# Refining a minibinder against S-adenosylmethionine decarboxylase

The target is the S-adenosylmethionine decarboxylase proenzyme of an unclassified Paenibacillus.

Target sequence: MQYSTFGRHTVVDVWGVDSSFLDNVDFLQLIMVNAAEKSSATVLSVIHKKFIPSGCSILVLLSESHLSIHTYPEEDFAAIDCYTCGKRVDPKIAIDYLVDILKPQKMYTKTLVRGSNEIVVLD

Starting binder: GRLSIEEIIEKAKKLARKIVGDENAKVTVVSQPPPTKEMRAIIELKVEKGDEVYKAFVLVYKDEPYYELWVSKDENYLAKKRVSTN

Predicted complex (target, then binder):
Amino acid sequence: MQYSTFGRHTVVDVWGVDSSFLDNVDFLQLIMVNAAEKSSATVLSVIHKKFIPSGCSILVLLSESHLSIHTYPEEDFAAIDCYTCGKRVDPKIAIDYLVDILKPQKMYTKTLVRGSNEIVVLD
Amino acid sequence: GRLSIEEIIEKAKKLARKIVGDENAKVTVVSQPPPTKEMRAIIELKVEKGDEVYKAFVLVYKDEPYYELWVSKDENYLAKKRVSTN
Repeated sequence: MQYSTFGRHTVVDVWGVDSSFLDNVDFLQLIMVNAAEKSSATVLSVIHKKFIPSGCSILVLLSESHLSIHTYPEEDFAAIDCYTCGKRVDPKIAIDYLVDILKPQKMYTKTLVRGSNEIVVLD
Repeated sequence: GRLSIEEIIEKAKKLARKIVGDENAKVTVVSQPPPTKEMRAIIELKVEKGDEVYKAFVLVYKDEPYYELWVSKDENYLAKKRVSTN
């Protein structure tokens, strides 16, 4: 068994995002589903929670694992992660769709390779 | 020809009225942020059917021969339509 457990896990912090996007649960659900579909992932379900006084968490369950966002509108910040099993679906495609729309002023990202001897960080 | 954003908005308003089932629904543009690298337009519409309020989103891509209309109510989306611009 060579790569049956292989996966890529991309984590992204986006700063300086328009807070009106980050507090708009309807809009965020839309772009999260679209991001997954653009990456050729298969969306199985979407769960969200809107928080008081602001912000939300959205989890998109994929056949290939997941895409999630947690927003902090008062800080113009969101934490995004996408984990996909196998080599067919690349998390970067989903992330690039979201980043194009959200237009952060700064972002930080790391991709982790999982499911082998150790977790490897890619740049 | 390519449809102008204003033409797309008017078509999307008509489609949103049809989706909510009220040809007299009041539809107004709530936001239209600047274009992005991949998007010609991202537009939020407010759709008022009497006392009921819906949100609609129009996504217009630079390199796709369609726009998308999404309609939602109270954080639950009701419909997604892909409309050809050819």

All structures and outcomes here are computed from a model, so they are plausible predictions that no measurement has confirmed.

## Round 1: Position 38

Swapping the binder's glutamate 38 to leucine raises predicted affinity, and this variant becomes the running best. Either residue, from its place in a loop, touches target Asp100 and makes a backbone hydrogen bond to it. Leucine also rests against target Tyr97, and this added nonpolar contact probably explains the gain.

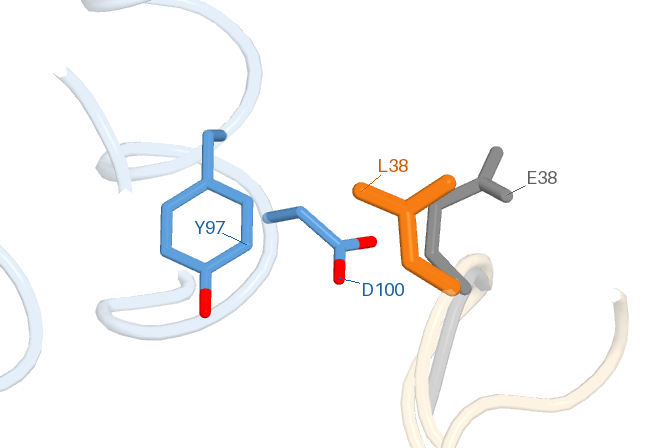
Glutamate 38 to leucine beside target Tyr97 and Asp100, with the old side chain gray, the new one orange and target residues blue. Dashes in these pictures mark polar contacts in a single prediction; the description keeps to bonds found in a majority of the models.

## Round 2: Position 36

In the same binder loop, threonine 36 to isoleucine sends computed binding sharply down. Threonine hydrogen-bonds to target Asp100 and touches Lys103, whereas the variant cannot be placed reliably on the target. Both side chains are branched, so the missing hydroxyl or extra bulk may be responsible.

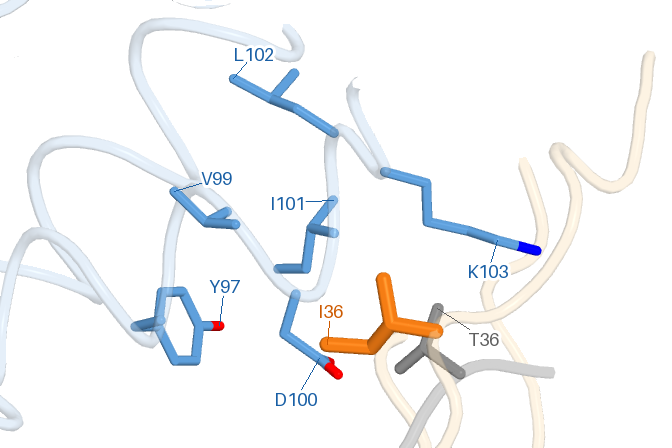
Threonine 36 to isoleucine, laid onto the earlier pose near target Asp100, Ile101 and Lys103.

## Round 3: Position 37

Changing the binder's lysine 37 to isoleucine is expected to reduce affinity, so lysine stays. The backbone hydrogen bond to target Asp100 survives, and the contacts do not explain the loss.

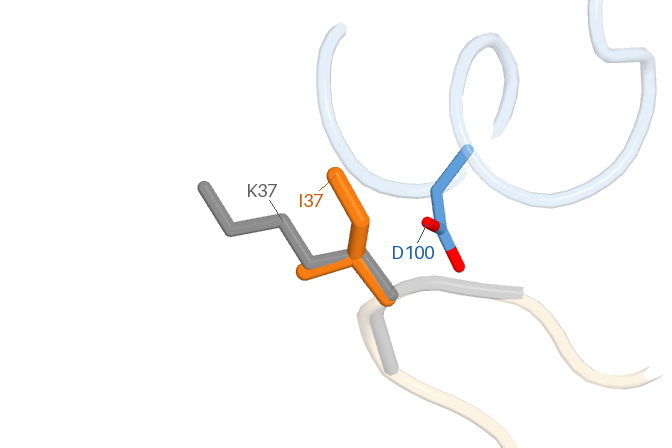
Lysine 37 to isoleucine beside target Asp100.

## Round 4: Position 44

With glutamate 44 to threonine, on the binder's second strand, predicted affinity is lower. Glutamate hydrogen-bonds to target Asn24, while threonine seems too short to hold any contact. Hydrogen bonds from binder Tyr61 to target Asn34 and from binder Ser72 to target Asp26 also disappear.

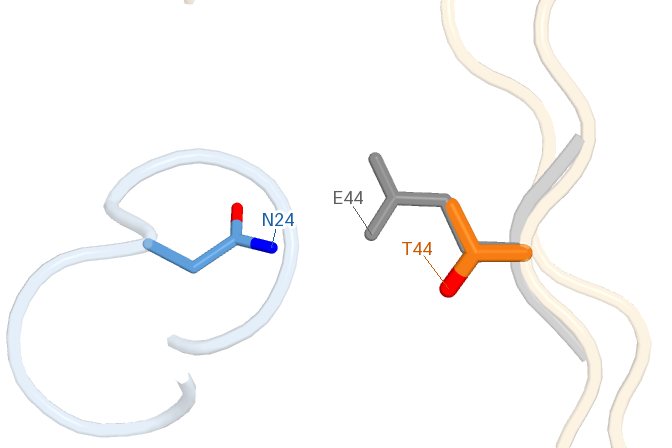
Glutamate 44 to threonine beside target Asn24.

## Round 5: Positions 38, 57 and 66

The binder takes leucine 38 to glutamate, phenylalanine 57 to leucine and tyrosine 66 to phenylalanine. Computed binding falls steeply. In the running best, Leu38 meets target Tyr97, Phe57 on the third strand covers target Asp26, Phe27 and Leu30, and Tyr66 on the fourth hydrogen-bonds to target Lys38. The variant yields no trustworthy complex, and no single swap can be blamed.

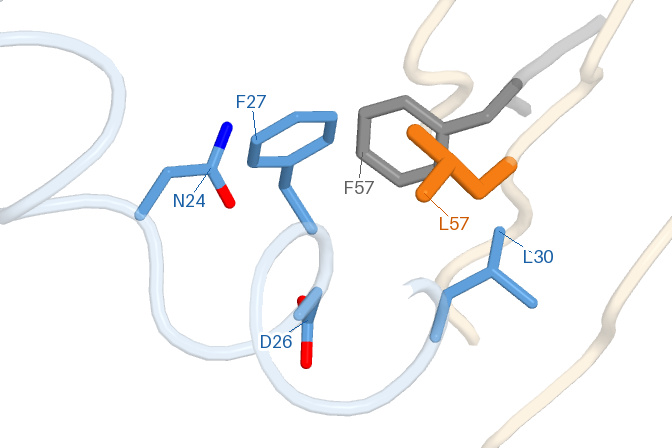
Phenylalanine 57 to leucine near target Asp26, Phe27 and Leu30.

## Round 6: Positions 34, 38 and 57

Proline 34 to tryptophan, leucine 38 to asparagine and phenylalanine 57 to isoleucine together leave the binder's predicted affinity much lower. The loop tryptophan reaches target Phe21, Lys103 and the backbone of Ile101, but binder Pro33 loses its own contact with Phe21. Asparagine gives up target Tyr97, and isoleucine keeps target Phe27 and Leu30 but not Asp26. New contacts evidently need not outweigh those surrendered.

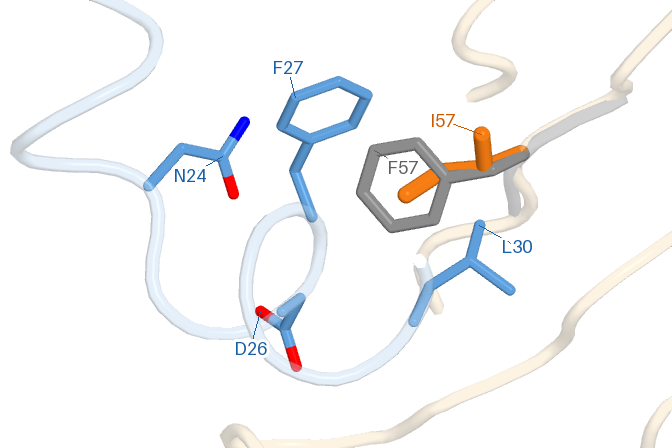
Phenylalanine 57 to isoleucine near target Asp26, Phe27 and Leu30.

## Round 7: Positions 38, 57 and 72

The binder swaps are leucine 38 to aspartate, phenylalanine 57 to lysine and serine 72 to alanine. They are expected to reduce affinity greatly, and the model finds no dependable binding arrangement. Placing charges where nonpolar side chains met target Tyr97, Phe27 and Leu30 is a plausible cause. Alanine also lacks the hydroxyl of Ser72, a fourth-strand residue that hydrogen-bonds to target Asp26.

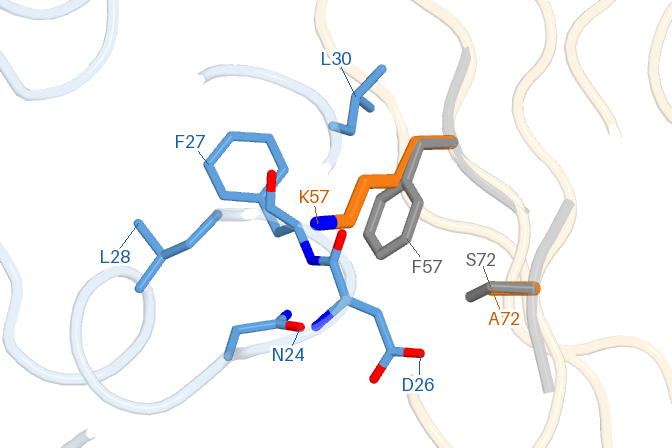
Phenylalanine 57 to lysine and serine 72 to alanine, laid onto the earlier pose near target Asp26, Phe27 and Leu30.

## Round 8: Positions 53, 70 and 75

When the binder combines valine 53 to glutamate, tryptophan 70 to phenylalanine and glutamate 75 to glycine, computed binding goes down. Position 53 has no lasting target contact either way. On the fourth strand, phenylalanine keeps target Leu30 but loses Val33. In the following loop, glycine retains backbone hydrogen bonds to target Asp26 and Gln29, but sheds glutamate's contacts with target Val25, His48 and Lys50.

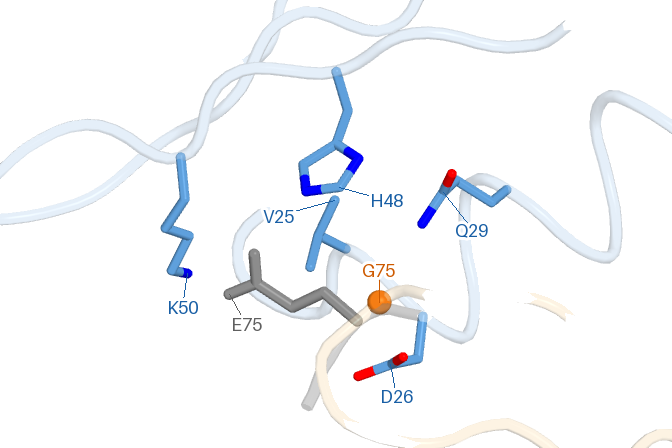
Glutamate 75 to glycine among target Val25, Asp26, Gln29, His48 and Lys50.

## Round 9: Positions 33, 44 and 75

The binder takes proline 33 to histidine, glutamate 44 to methionine and glutamate 75 to glycine. Predicted affinity is higher, and all three enter the running best. Histidine, on the first strand, touches target Phe21 as proline did, and glycine again keeps only its backbone bonds.

Methionine trades the hydrogen bond to target Asn24 for contact with the rings of Phe21 and Phe27, which suit a long, flexible, nonpolar chain. Binder Met39 also settles against target Tyr97 and Ile101. This packing may outweigh lost hydrogen bonds, including those of binder Tyr61 to target Asn34 and binder Tyr66 to target Lys38, though no swap is isolated.

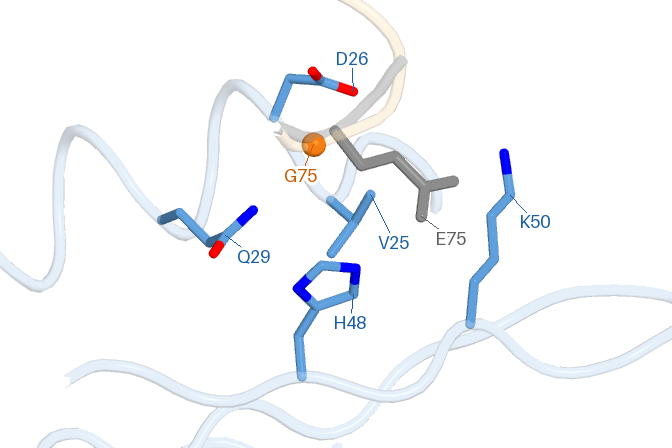
Glutamate 75 to glycine near target Asp26, Gln29, His48 and Lys50.

## Round 10: Positions 39, 57 and 70

With methionine 39 to leucine, phenylalanine 57 to isoleucine and tryptophan 70 to tyrosine, computed binding goes up, making this binder the running best. Leucine keeps target Ile101 but loses Tyr97. Isoleucine covers target Asp26, Phe27 and Leu30, and tyrosine adds target Asp26 to the Leu30 contact. The smaller side chains may fit more comfortably, but the contacts offer no clear explanation. Ile57 also appears in round 6, showing how poorly a group's result judges each member.

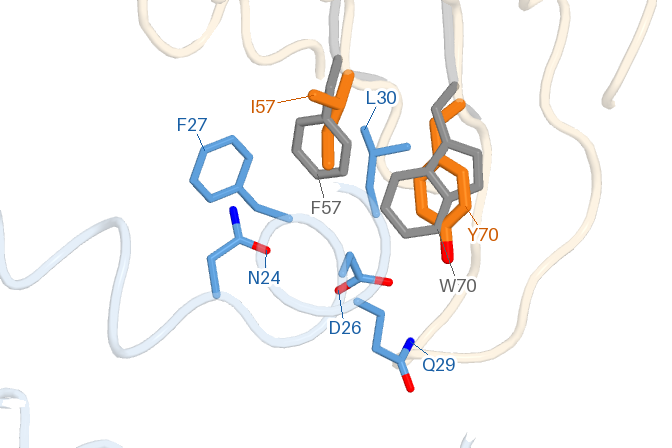
Phenylalanine 57 to isoleucine and tryptophan 70 to tyrosine near target Asp26, Phe27 and Leu30.

## Round 11: Positions 36, 70 and 73

Swapping the binder's threonine 36 to leucine, tyrosine 70 to aspartate and lysine 73 to histidine makes predicted affinity far lower. Leucine touches target Ile101 and Lys103 but loses the hydrogen bond to Asp100. Aspartate retains only target Leu30, a poor partner for a charge, and histidine loses a faint contact with target Asp26. Round 2 suggests that removing threonine contributes.

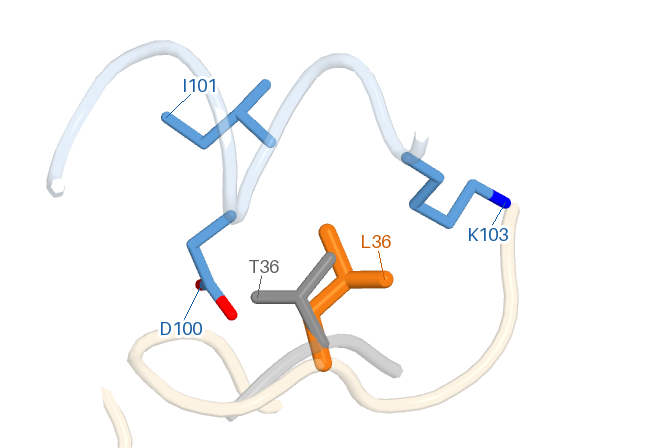
Threonine 36 to leucine beside target Asp100, Ile101 and Lys103.

## Round 12: Positions 72, 74 and 80

Serine 72 to alanine, aspartate 74 to threonine and lysine 80 to glutamine are together expected to reduce the binder's affinity. Alanine touches target Asp26 without hydrogen-bonding, and loop position 74 only grazes the target either way. On the fifth strand, glutamine preserves lysine's contacts with target Leu30 and Asn34 but cannot form its salt bridge to Glu37, a possible source of the loss.

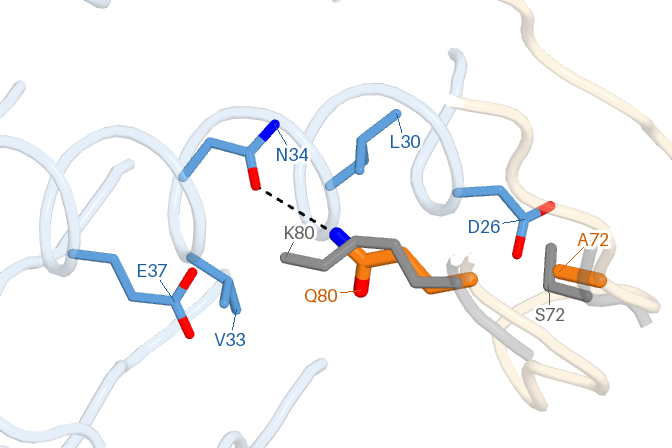
Lysine 80 to glutamine and serine 72 to alanine with target Asp26, Leu30, Asn34 and Glu37.

## Round 13: Position 68

Glutamate 68 to lysine, on the binder's fourth strand, drives computed binding far down. Glutamate hydrogen-bonds to target Asn34, whereas lysine finds no steady partner on the target. Binder Lys80 also loses its bonds to target Asn34 and Glu37, perhaps displaced by the new positive charge. Fresh hydrogen bonds from binder Tyr70 and Tyr77 apparently do not compensate.

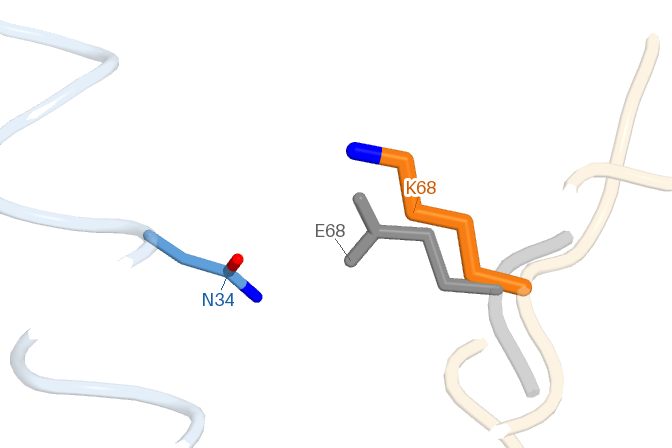
Glutamate 68 to lysine beside target Asn34.

## Round 14: Positions 37, 72 and 80

The binder takes lysine 37 to glutamate, serine 72 to alanine and lysine 80 to arginine. Predicted affinity is essentially unchanged, and the running best stands. Glutamate keeps the backbone bond to target Asp100, alanine again drops the hydrogen bond to target Asp26, and arginine preserves the salt bridge to target Glu37. Comparison with round 12 suggests that the charge at position 80 matters more than the hydroxyl at 72.

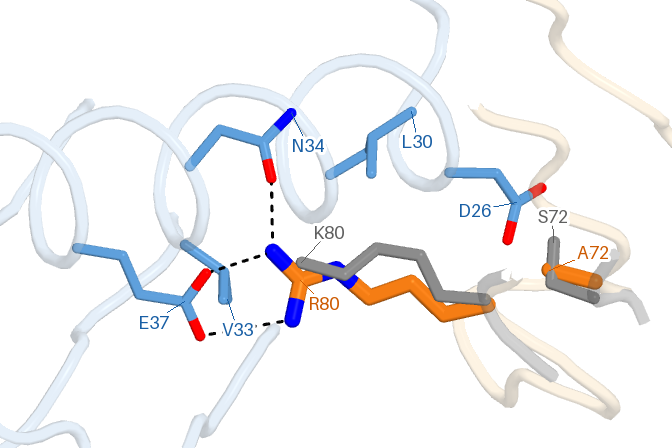
Lysine 80 to arginine and serine 72 to alanine with target Asp26, Leu30, Asn34 and Glu37.

## Round 15: Positions 33, 38 and 59

After histidine 33 to alanine, leucine 38 to glutamate and leucine 59 to valine in the binder, computed binding drops sharply. Alanine still meets target Phe21, but valine, on the third strand, scarcely reaches target Leu30. Glutamate leaves target Tyr97 and Asp100 for a salt bridge with target Lys38. Binder Thr36 loses its hydrogen bond to Asp100, suggesting that the loop shifts.

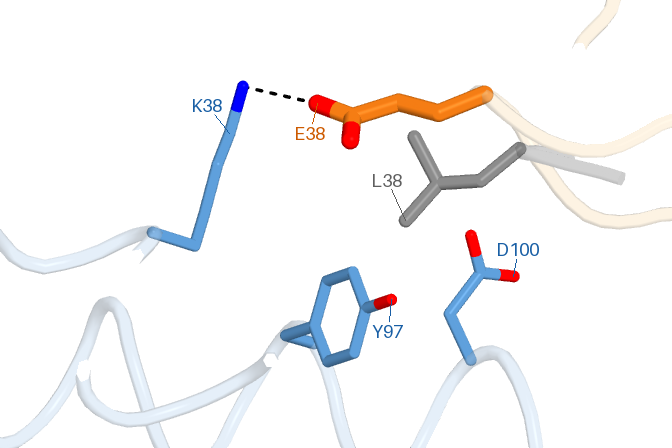
Leucine 38 to glutamate near target Lys38, Tyr97 and Asp100.

## Round 16: Position 38

On its own, leucine 38 to glutamate lowers the binder's predicted affinity. Glutamate keeps the backbone bond to target Asp100 and pairs with target Lys38, but no longer lies against Tyr97 or Asp100. Consistent with round 1, packing seems worth more here than charge. The steeper fall in round 15 probably involves its other swaps.

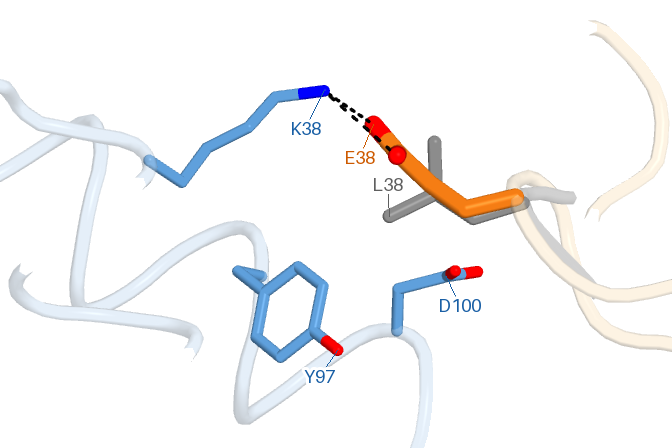
Leucine 38 to glutamate beside target Lys38, Tyr97 and Asp100.

## Round 17: Positions 38, 55 and 75

The binder swaps leucine 38 to glycine, lysine 55 to glutamate and glycine 75 to alanine are expected to reduce affinity substantially. Glycine has no side chain to offer target Tyr97. On the third strand, glutamate gains a hydrogen bond to target Asn24 but replaces the salt bridge to Asp26 with a probably repulsive pairing of like charges. Alanine preserves the backbone bonds at position 75, making it the least likely cause.

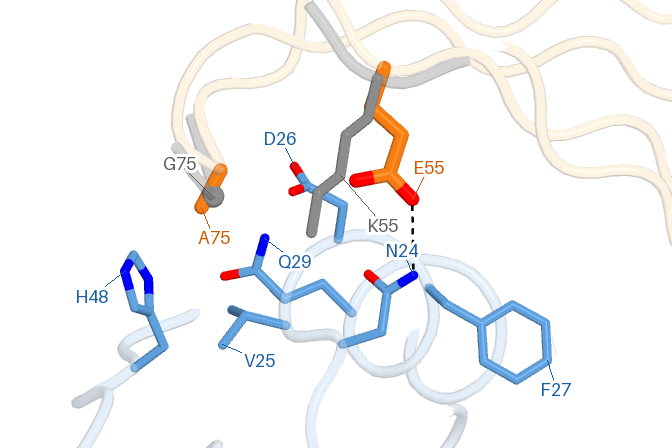
Glycine 75 to alanine and lysine 55 to glutamate near target Asn24, Asp26 and Gln29.

## Round 18: Positions 36, 44 and 57

With threonine 36 to lysine, methionine 44 to glutamate and isoleucine 57 to asparagine, the binder's predicted affinity is far lower. Its placement becomes too uncertain to read new contacts. The swaps remove the threonine that bonds to target Asp100 and nonpolar side chains covering target Phe21, Phe27 and Leu30, any of which could matter.

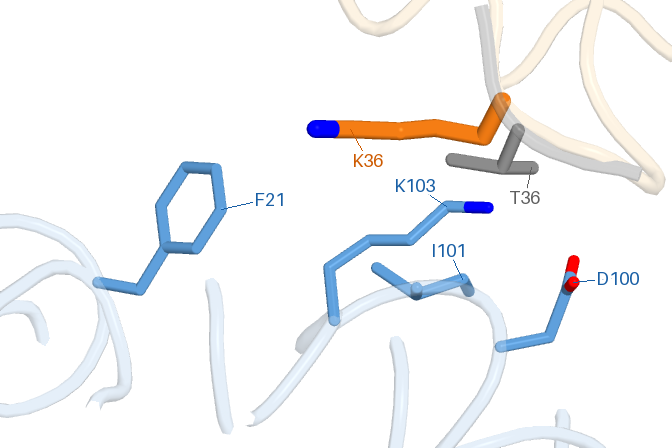
Threonine 36 to lysine near target Phe21, Asp100, Ile101 and Lys103.

## What the target wants from a binder

The overall best design comes from round 10, with predicted affinity far higher than at the start. It carries His33, Leu38, Leu39, Met44, Ile57, Tyr70 and Gly75.

Final binder: GRLSIEEIIEKAKKLARKIVGDENAKVTVVSQHPPTKLLRAIIMLKVEKGDEVYKAIVLVYKDEPYYELYVSKDGNYLAKKRVSTN

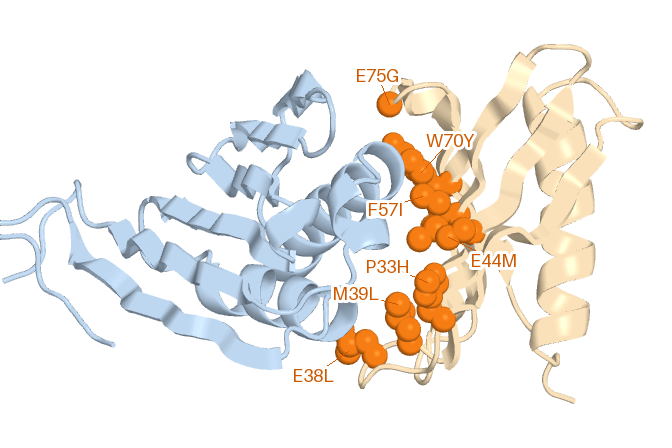
The final complex, with the target pale blue, the binder pale orange and side chains that differ from the start as orange spheres.

The predictions favor nonpolar side chains over the target's hydrophobic surface: binder Leu38 on target Tyr97, Leu39 on Ile101, Met44 on Phe21 and Phe27, Ile42 and Ile57 on Phe27, and Leu59 and the Tyr70 ring on Leu30. Among the retained swaps, only Leu38 shows its predicted benefit in isolation.

Around this surface they favor matched polar partners: a small hydroxyl-bearing threonine at binder position 36 for target Asp100, glutamate at 68 for target Asn34 and, on evidence from grouped swaps, positive charges at 55 and 80 for target Asp26 and Glu37. Binder positions 37 and 75 bond through the backbone, although isoleucine at 37 is still disfavored.

The predictions argue against larger side chains at binder position 36, a short one at 44, polar or charged residues at 38 and 57, and charge reversal at 55 or 68.